# Designing a minibinder against a Tat pathway signal sequence domain protein

The target is a Tat pathway signal sequence domain protein from Rhodospirillales.

Target sequence: MRGAGIFAAGIVYFAGASLAQTPAAEPAAPAPAAATAAEPISIELNKLEPQDKACRAYLVLSNPGGPDITDLKLDLILFSPEQIIERRIAVGLAPLPMGKTTVKLFDIDGQDCTKIGSVLINEVMACTGADGAVADCAKRITPTSRVNAKLFK

Starting binder sequence: GFDFEEILELLREYRRLIYEEMPDYPADPEQREDEFRRLDQAVWDAYEEAREEFGRNKYRFSREERRELRELLRELSRLYLELRRFVREYRRAQ

The predicted pose of the binder on its target:
């Protein structure tokens, strides 16, 4: 009558994967400084063209980071080559659709093009899209120039 | 003329504001903005007066007087830019 043979089951060591499954959490990389990482809104002073009684300025704008800008108004101060304030004007540069290069021109009545040494973007008077004010618009504006007159902020 | 003395007074006012008063900004933000607006307007008033004086009376100014006034207006324009930089930095700190 029956002898029960107990087969010894081999003990399989399970390595505690729980100690290895949670490597030290990588510390979250510090967020980059938002002020330096903002996608630029490019404004290039491309041409100054004499007219009979005006100076025609050509600006080339782009806003690849969006959103679409439906109102963009700048307060500009014009300086002579001798660094004397000549004139203060407000210009409207909208619309500026996202991802499109836009050319805007305006006439500066009574202005001699050769008397423009530099142009200061003094204030951003308006910068709005469909959903209201465009975040960090003034910081994102990146002026350049292809002519002798400088564009700066 | 009156233009020289008025411009010199504006230069003195701007120097005082930038170097003596702005480090101790007003506690009232509205008063601060009113002061910046007033000085901004004073620069434009002085500039427009100088332009009109030259335009209407160019025969009354010697070559040397024109050079002197242009140098004073250049100094005023330079101090205006310094004030604008200071105002921008001040607003950022708010």
């Amino acid at each position: 009558m029956r002898g029960a043979g107990i087969f010894a089951a081999g003990i399989v060591y399970f390595a505690g994967a729980s100690l290895a499954q949670t490597p030290a959490a990588e510390p979250a990389a510090p967020a980059p400084a938002a002020a330096t990482a903002a996608e630029p809104i490019s404004i290039e002073l491309n041409k100054l063209e004499p007219q009979d009684k005006a100076c025609r300025a050509y600006l080339v704008l782009s806003n690849p980071g969006g959103p679409d800008i439906t109102d963009l108004k700048l307060d500009l101060i014009l300086f002579s080559p001798e660094q004397i304030i000549e004139r203060r004007i407000a210009v409207g540069l909208a619309p500026l659709p996202m991802g499109k290069t836009t050319v805007k021109l305006f006439d500066i009545d009574g202005q001699d093009c050769t008397k423009i040494g530099s142009v200061l973007i003094n204030e951003v008077m308006a910068c709005t899209g469909a959903d209201g004010a465009v975040a960090d618009c003034a910081k994102r504006i990146t002026p350049t120039s292809r002519v002798n007159a400088k564009l700066f902020k | 003329g009156f233009d020289f003395e008025e411009i010199l007074e504006l230069l003195r006012e701007y120097r005082r504001l930038i170097y003596e008063e702005m480090p101790d900004y007003p506690a009232d933000p509205e008063q601060r903005e009113d002061e910046f607006r007033r000085l901004d307007q004073a620069v434009w008033d002085a500039y427009e007066e100088a332009r009109e004086e030259f335009g209407r009376n160019k025969y009354r100014f010697s070559r040397e007087e024109r050079r002197e006034l242009r140098e004073l207006l250049r100094e005023l324009s330079r101090l205006y830019l310094e004030l604008r930089r200071f105002v921008r930095e001040y607003r950022r700190a708010q």

All structures and binding effects described here are predicted by computation rather than measured in a laboratory.

## The surface around target I85 and R88

The first variant combines F36L, L73R and S77R. In the starting design, S77 on binder helix 3 lies against target F79, I84 and I85 and hydrogen bonds to the I85 backbone. Binder L73 only grazes target I84, and F36 on helix 2 has no lasting contact.

This variant ranks far lower, and the starting design remains the reference, the best design so far. No reliable bound arrangement is predicted. A long, charged arginine probably fits poorly where a small serine meets hydrophobic side chains, although the other substitutions may contribute.

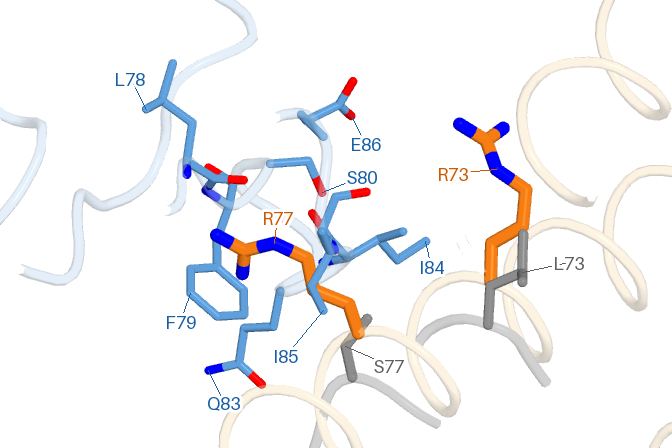
S77R and L73R laid onto the earlier pose near target L78, F79, S80 and Q83 to E86, with old side chains gray, new ones orange and target residues blue. Dashes in these pictures mark polar contacts in a single prediction; the text counts only contacts that most of the models share.

W44Y changes a tryptophan on binder helix 2 that rests against target I77, I85 and R88.

The variant ranks higher and becomes the reference. The binder shifts, and Y44 keeps the contacts with target I85 and R88 while giving up I77. The smaller ring may let the helices settle more favorably while still offering a flat face to the isoleucine and arginine.

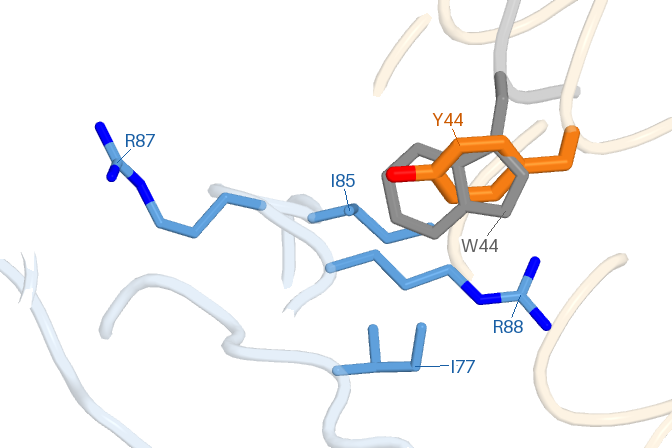
W44Y with target I77, I85, R87 and R88.

## Target N122, E123 and the neighboring isoleucines

Y80F and R84F both alter binder helix 3. Y80 touches target I77 and I85 and hydrogen bonds to N122. Binder R84 lies along target N122 and E123, hydrogen bonding to the asparagine's side chain and backbone and forming a salt bridge with the glutamate.

The pair ranks lower and is set aside. In a shifted pose, F80 touches only target I85, F84 meets target I77 and N122, and binder R51 moves its backbone hydrogen bond from target I85 to E86. Phenylalanine side chains cannot supply the lost polar bonds, so leaving N122 and E123 without those partners is a plausible cost.

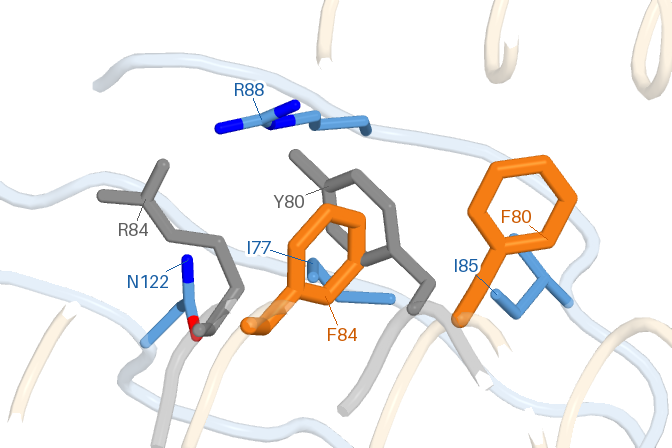
R84F and Y80F with target I77, I85, R88 and N122, the old binder laid onto the new pose.

Another variant joins D40H, Y47F and R84M. On binder helix 2, D40 forms a salt bridge with target R88, while Y47 leans on target I85 and hydrogen bonds to its backbone. Binder R84 still engages target N122 and E123.

The result ranks far lower, leaving the reference unchanged. The binder can no longer be placed with confidence. Removing the charged partners of both target R88 and E123 may be responsible, but the individual effects cannot be separated.

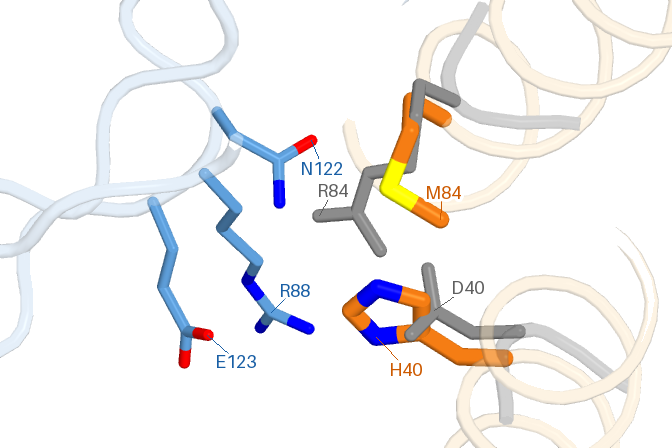
R84M and D40H with target R88, N122 and E123.

Y47F and R84F now appear together with V87K. They replace the tyrosine bonded to the target I85 backbone, the arginine paired with target N122 and E123, and a helix 3 valine with no persistent contact.

This combination ranks higher, and all three substitutions are carried forward. The binder repositions, with F47 against target I84 and I85, F84 against target L120, N122 and K153, and K87 in a salt bridge with target E123. Target N122 also gains a hydrogen bond from binder D40 and packing from Y80. Binder R51 trades its bond to the target I85 backbone and its E86 salt bridge for a bond to the E86 backbone, and binder R74 loses its bond to the target E82 backbone.

Comparison with the earlier R84F variant suggests a division of labor: lysine takes over the charge pairing, freeing position 84 to cover nonpolar surface. No variant isolates that effect, however.

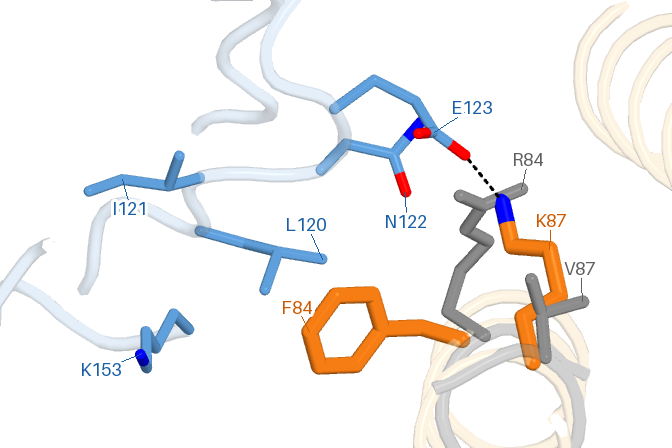
R84F and V87K with target L120, I121, N122, E123 and K153.

F47N and L73I replace the binder ring lying on target I84 and I85 and the leucine that skims I84.

The variant ranks about level with the reference, which is retained. N47 touches only target I85, and I73 remains marginal. As the pose adjusts, binder R51 regains a hydrogen bond to the target I85 backbone, perhaps offsetting the lost packing. An aromatic ring thus appears dispensable at position 47.

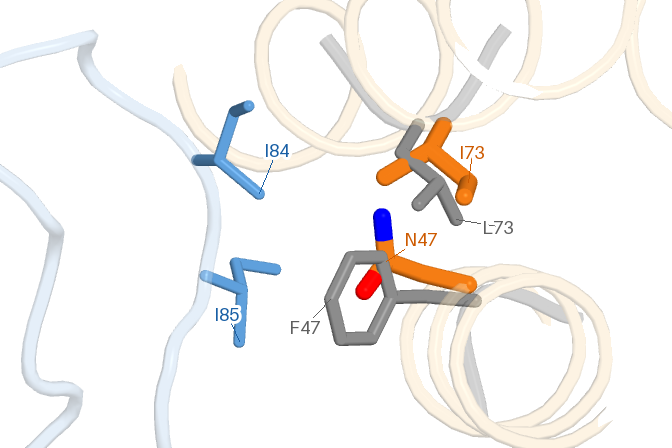
F47N and L73I with target I84 and I85.

The next variant pairs L17I with Y80F. L17 on binder helix 1 has no stable target contact, whereas Y80 sits against target I77, I85 and N122 and hydrogen bonds to N122.

It ranks higher and takes over as the reference. I17 stays out of the interface, and F80 preserves the packing without the hydrogen bond. The pose shifts, and binder Y44 loses a bond to the target R88 backbone. Y80F earlier belonged to a lower-ranking pair; its hydroxyl may now be expendable because binder D40 also bonds to target N122. An effect of L17I within the binder is possible too.

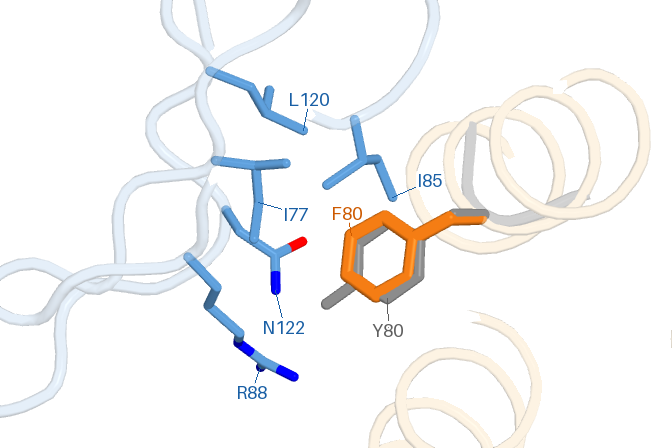
Y80F with target I77, I85, R88, L120 and N122, the old binder laid onto the new pose.

## The aromatic patch at target F79 and F152

S77R and L81R place arginines a turn apart on binder helix 3. S77 contacts target I84 and I85 and bonds to the I85 backbone, while L81 covers target F79 and F152.

The variant ranks far lower and is dropped, with no dependable complex predicted. Both variants containing S77R have now behaved this way, consistent with a site too tight for arginine, though neither tests it alone.

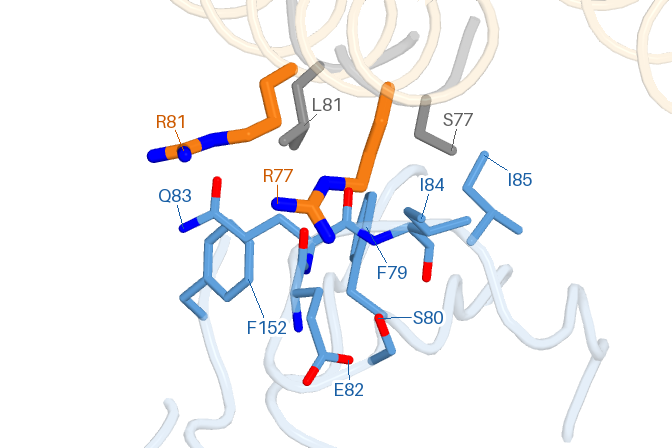
S77R and L81R laid onto the earlier pose near target F79, S80, E82 to I85 and F152.

L81R is next combined with Y25V and F47Y. Binder Y25 is a loop residue without a regular target partner, F47 touches target I84 and I85, and L81 meets target F79 and F152.

These substitutions rank far lower, so the reference stands. R81 still reaches both phenylalanines, Y47 touches target I85 and bonds to its backbone, and V25 makes no lasting contact. The altered pose restores binder Y44's bond to the target R88 backbone but brings binder E33 near the like-charged target E123. That repulsion and the burial of a charge on a hydrophobic patch probably outweigh the recovered hydrogen bonds.

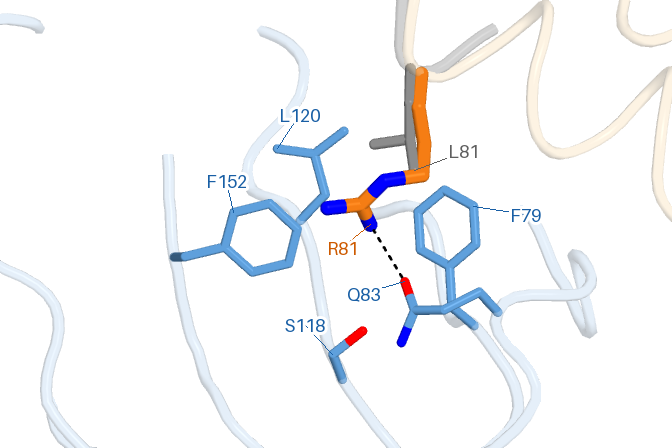
L81R with target F79, Q83, S118, L120 and F152.

## The charged site at target R88

Y25W and D40Y alter the same binder loop position and the helix 2 aspartate. D40 forms a salt bridge with target R88 and a hydrogen bond with target N122, although it also lies near the negative target D75.

Ranking far lower, this variant is not kept. It yields no trustworthy pose. Loss of the aspartate's interactions is a likely cause, but either bulky replacement could also interfere.

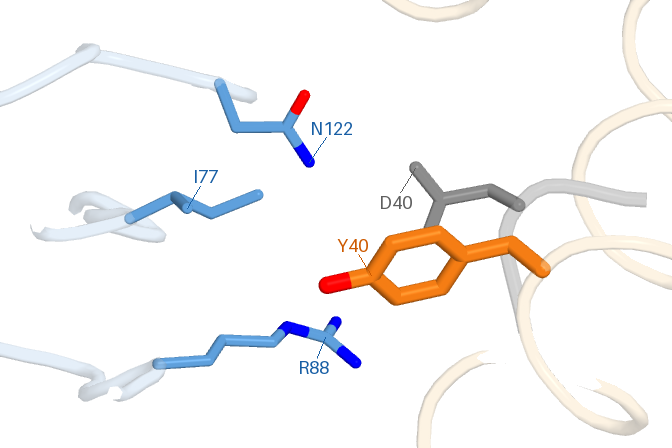
D40Y with target I77, R88 and N122.

D40V changes only that aspartate, the partner of target R88 and N122.

It too ranks far lower and is discarded, again without a credible bound arrangement. Here the effect belongs to position 40 alone. Histidine, tyrosine and valine differ widely in size, yet all occur in variants that lose the pose, suggesting that the carboxylate matters despite the nearby target D75.

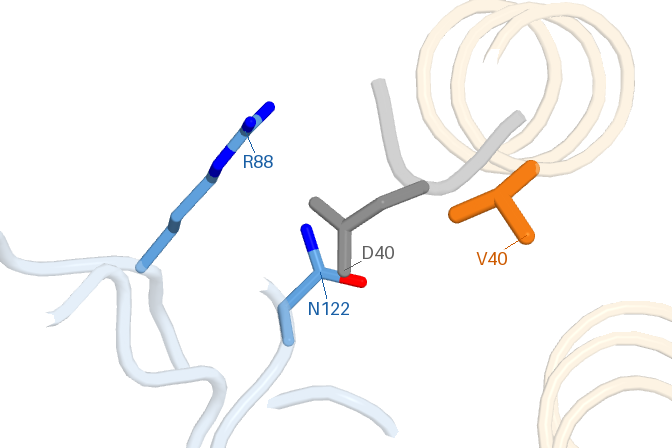
D40V with target R88 and N122.

## The target loop at E82 to I84 and the binder's supporting helices

R74Y and R91M remove arginines from binder helix 3. R74 rests on target I84, and R91 forms a salt bridge with target E123.

The variant ranks lower, and the reference is unchanged. Y74 still meets target I84, but M91 has no steady partner, and binder K87 also loses its bridge to E123. In the shifted pose, binder R37 pairs with target E123 and binder Q41 bonds to target R88. These new contacts apparently do not make up for the old ones, though R74Y may share the cost.

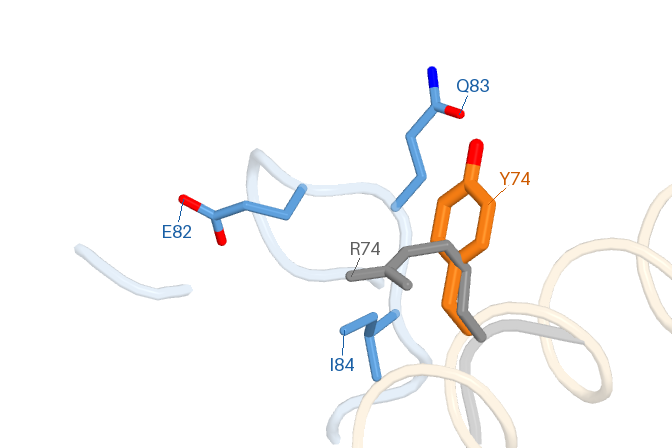
R74Y with target E82, Q83 and I84.

P23A on binder helix 1 and A46L on helix 2 replace residues that make no consistent contact with the target.

Together they rank higher and enter the reference. Neither new residue engages the target, so the contacts do not explain the gain. Alanine generally suits a helix better than proline, and leucine might improve packing within the binder.

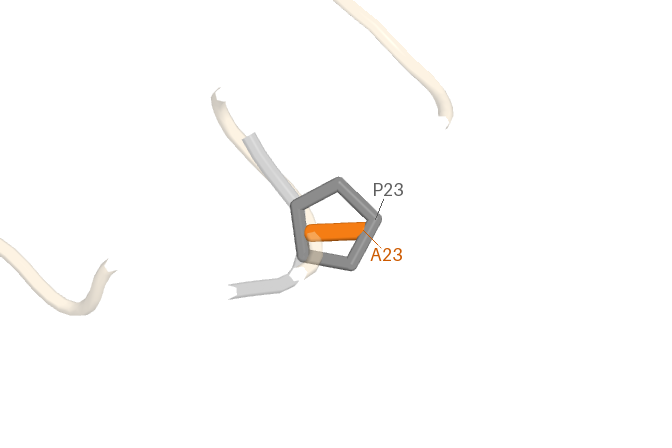
P23A, with no target residue close enough to be drawn.

Y44Q is combined with R74I. In the current reference, binder Y44 lies against target I85 and R88 and again bonds to the R88 backbone. Binder R74 touches target I84 and bonds to the E82 backbone.

This pair ranks far lower and is not adopted. Q44 retains only packing against target R88, and I74 only packing against target I84. Binder K87 loses a hydrogen bond to target N122, while binder R70 gains contact with I84. Glutamine probably cannot cover target I85 as a ring does, although the lost backbone bonds may matter as well.

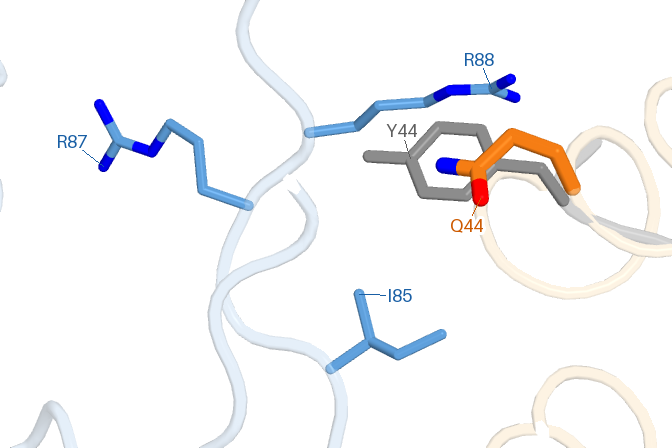
Y44Q with target I85, R87 and R88.

M22L replaces a methionine on binder helix 1 that has no sustained target contact.

The ranking is essentially unchanged, and the reference is kept. L22 also stays off the target. Binder R70 gains a salt bridge with target E82 and packing against I84, showing that added contacts need not improve predicted binding.

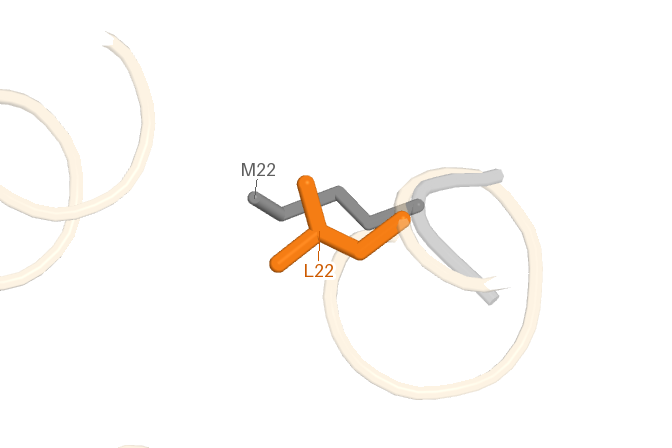
M22L, with no target residue near enough to be shown.

## The interface as a whole

The best design carries L17I, P23A, W44Y, A46L, Y47F, Y80F, R84F and V87K. It ranks far higher than the starting design, and its interface is predicted with confidence.

Final binder sequence: GFDFEEILELLREYRRIIYEEMADYPADPEQREDEFRRLDQAVYDLFEEAREEFGRNKYRFSREERRELRELLRELSRLFLELFRFKREYRRAQ

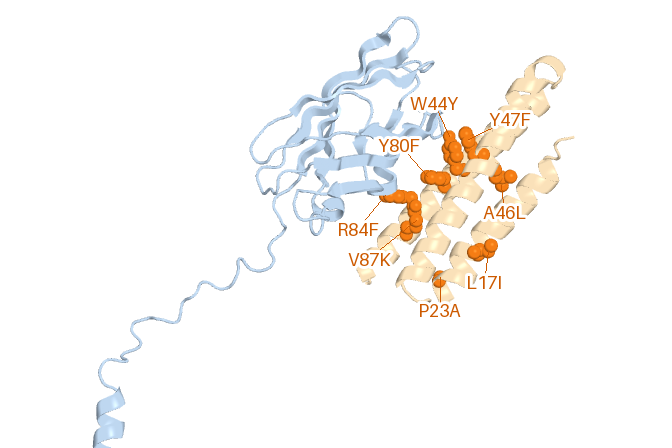
The final complex, with the target pale blue, the binder pale orange and side chains that differ from the start as orange spheres.

The predictions favor a largely hydrophobic face on binder helices 2 and 3. Y44, F47 and F80 cover the target's I77, I84 and I85 between them, L81 meets target F79 and F152, and F84 reaches target L120. Tyrosine is preferred to tryptophan at position 44, while position 47 appears more tolerant. A small S77, together with R51 and R74, hydrogen bonds to the target backbone.

Around this face, the predictions favor complementary charges: aspartate at binder position 40 for target R88 and N122, and basic side chains at binder positions 87 and 91 for target E123. Replacing D40 is the clearest change to avoid. Evidence from combined substitutions also argues against arginine at binder positions 77 or 81, loss of the ring at 44, and removal of the helix 3 partners of target E123.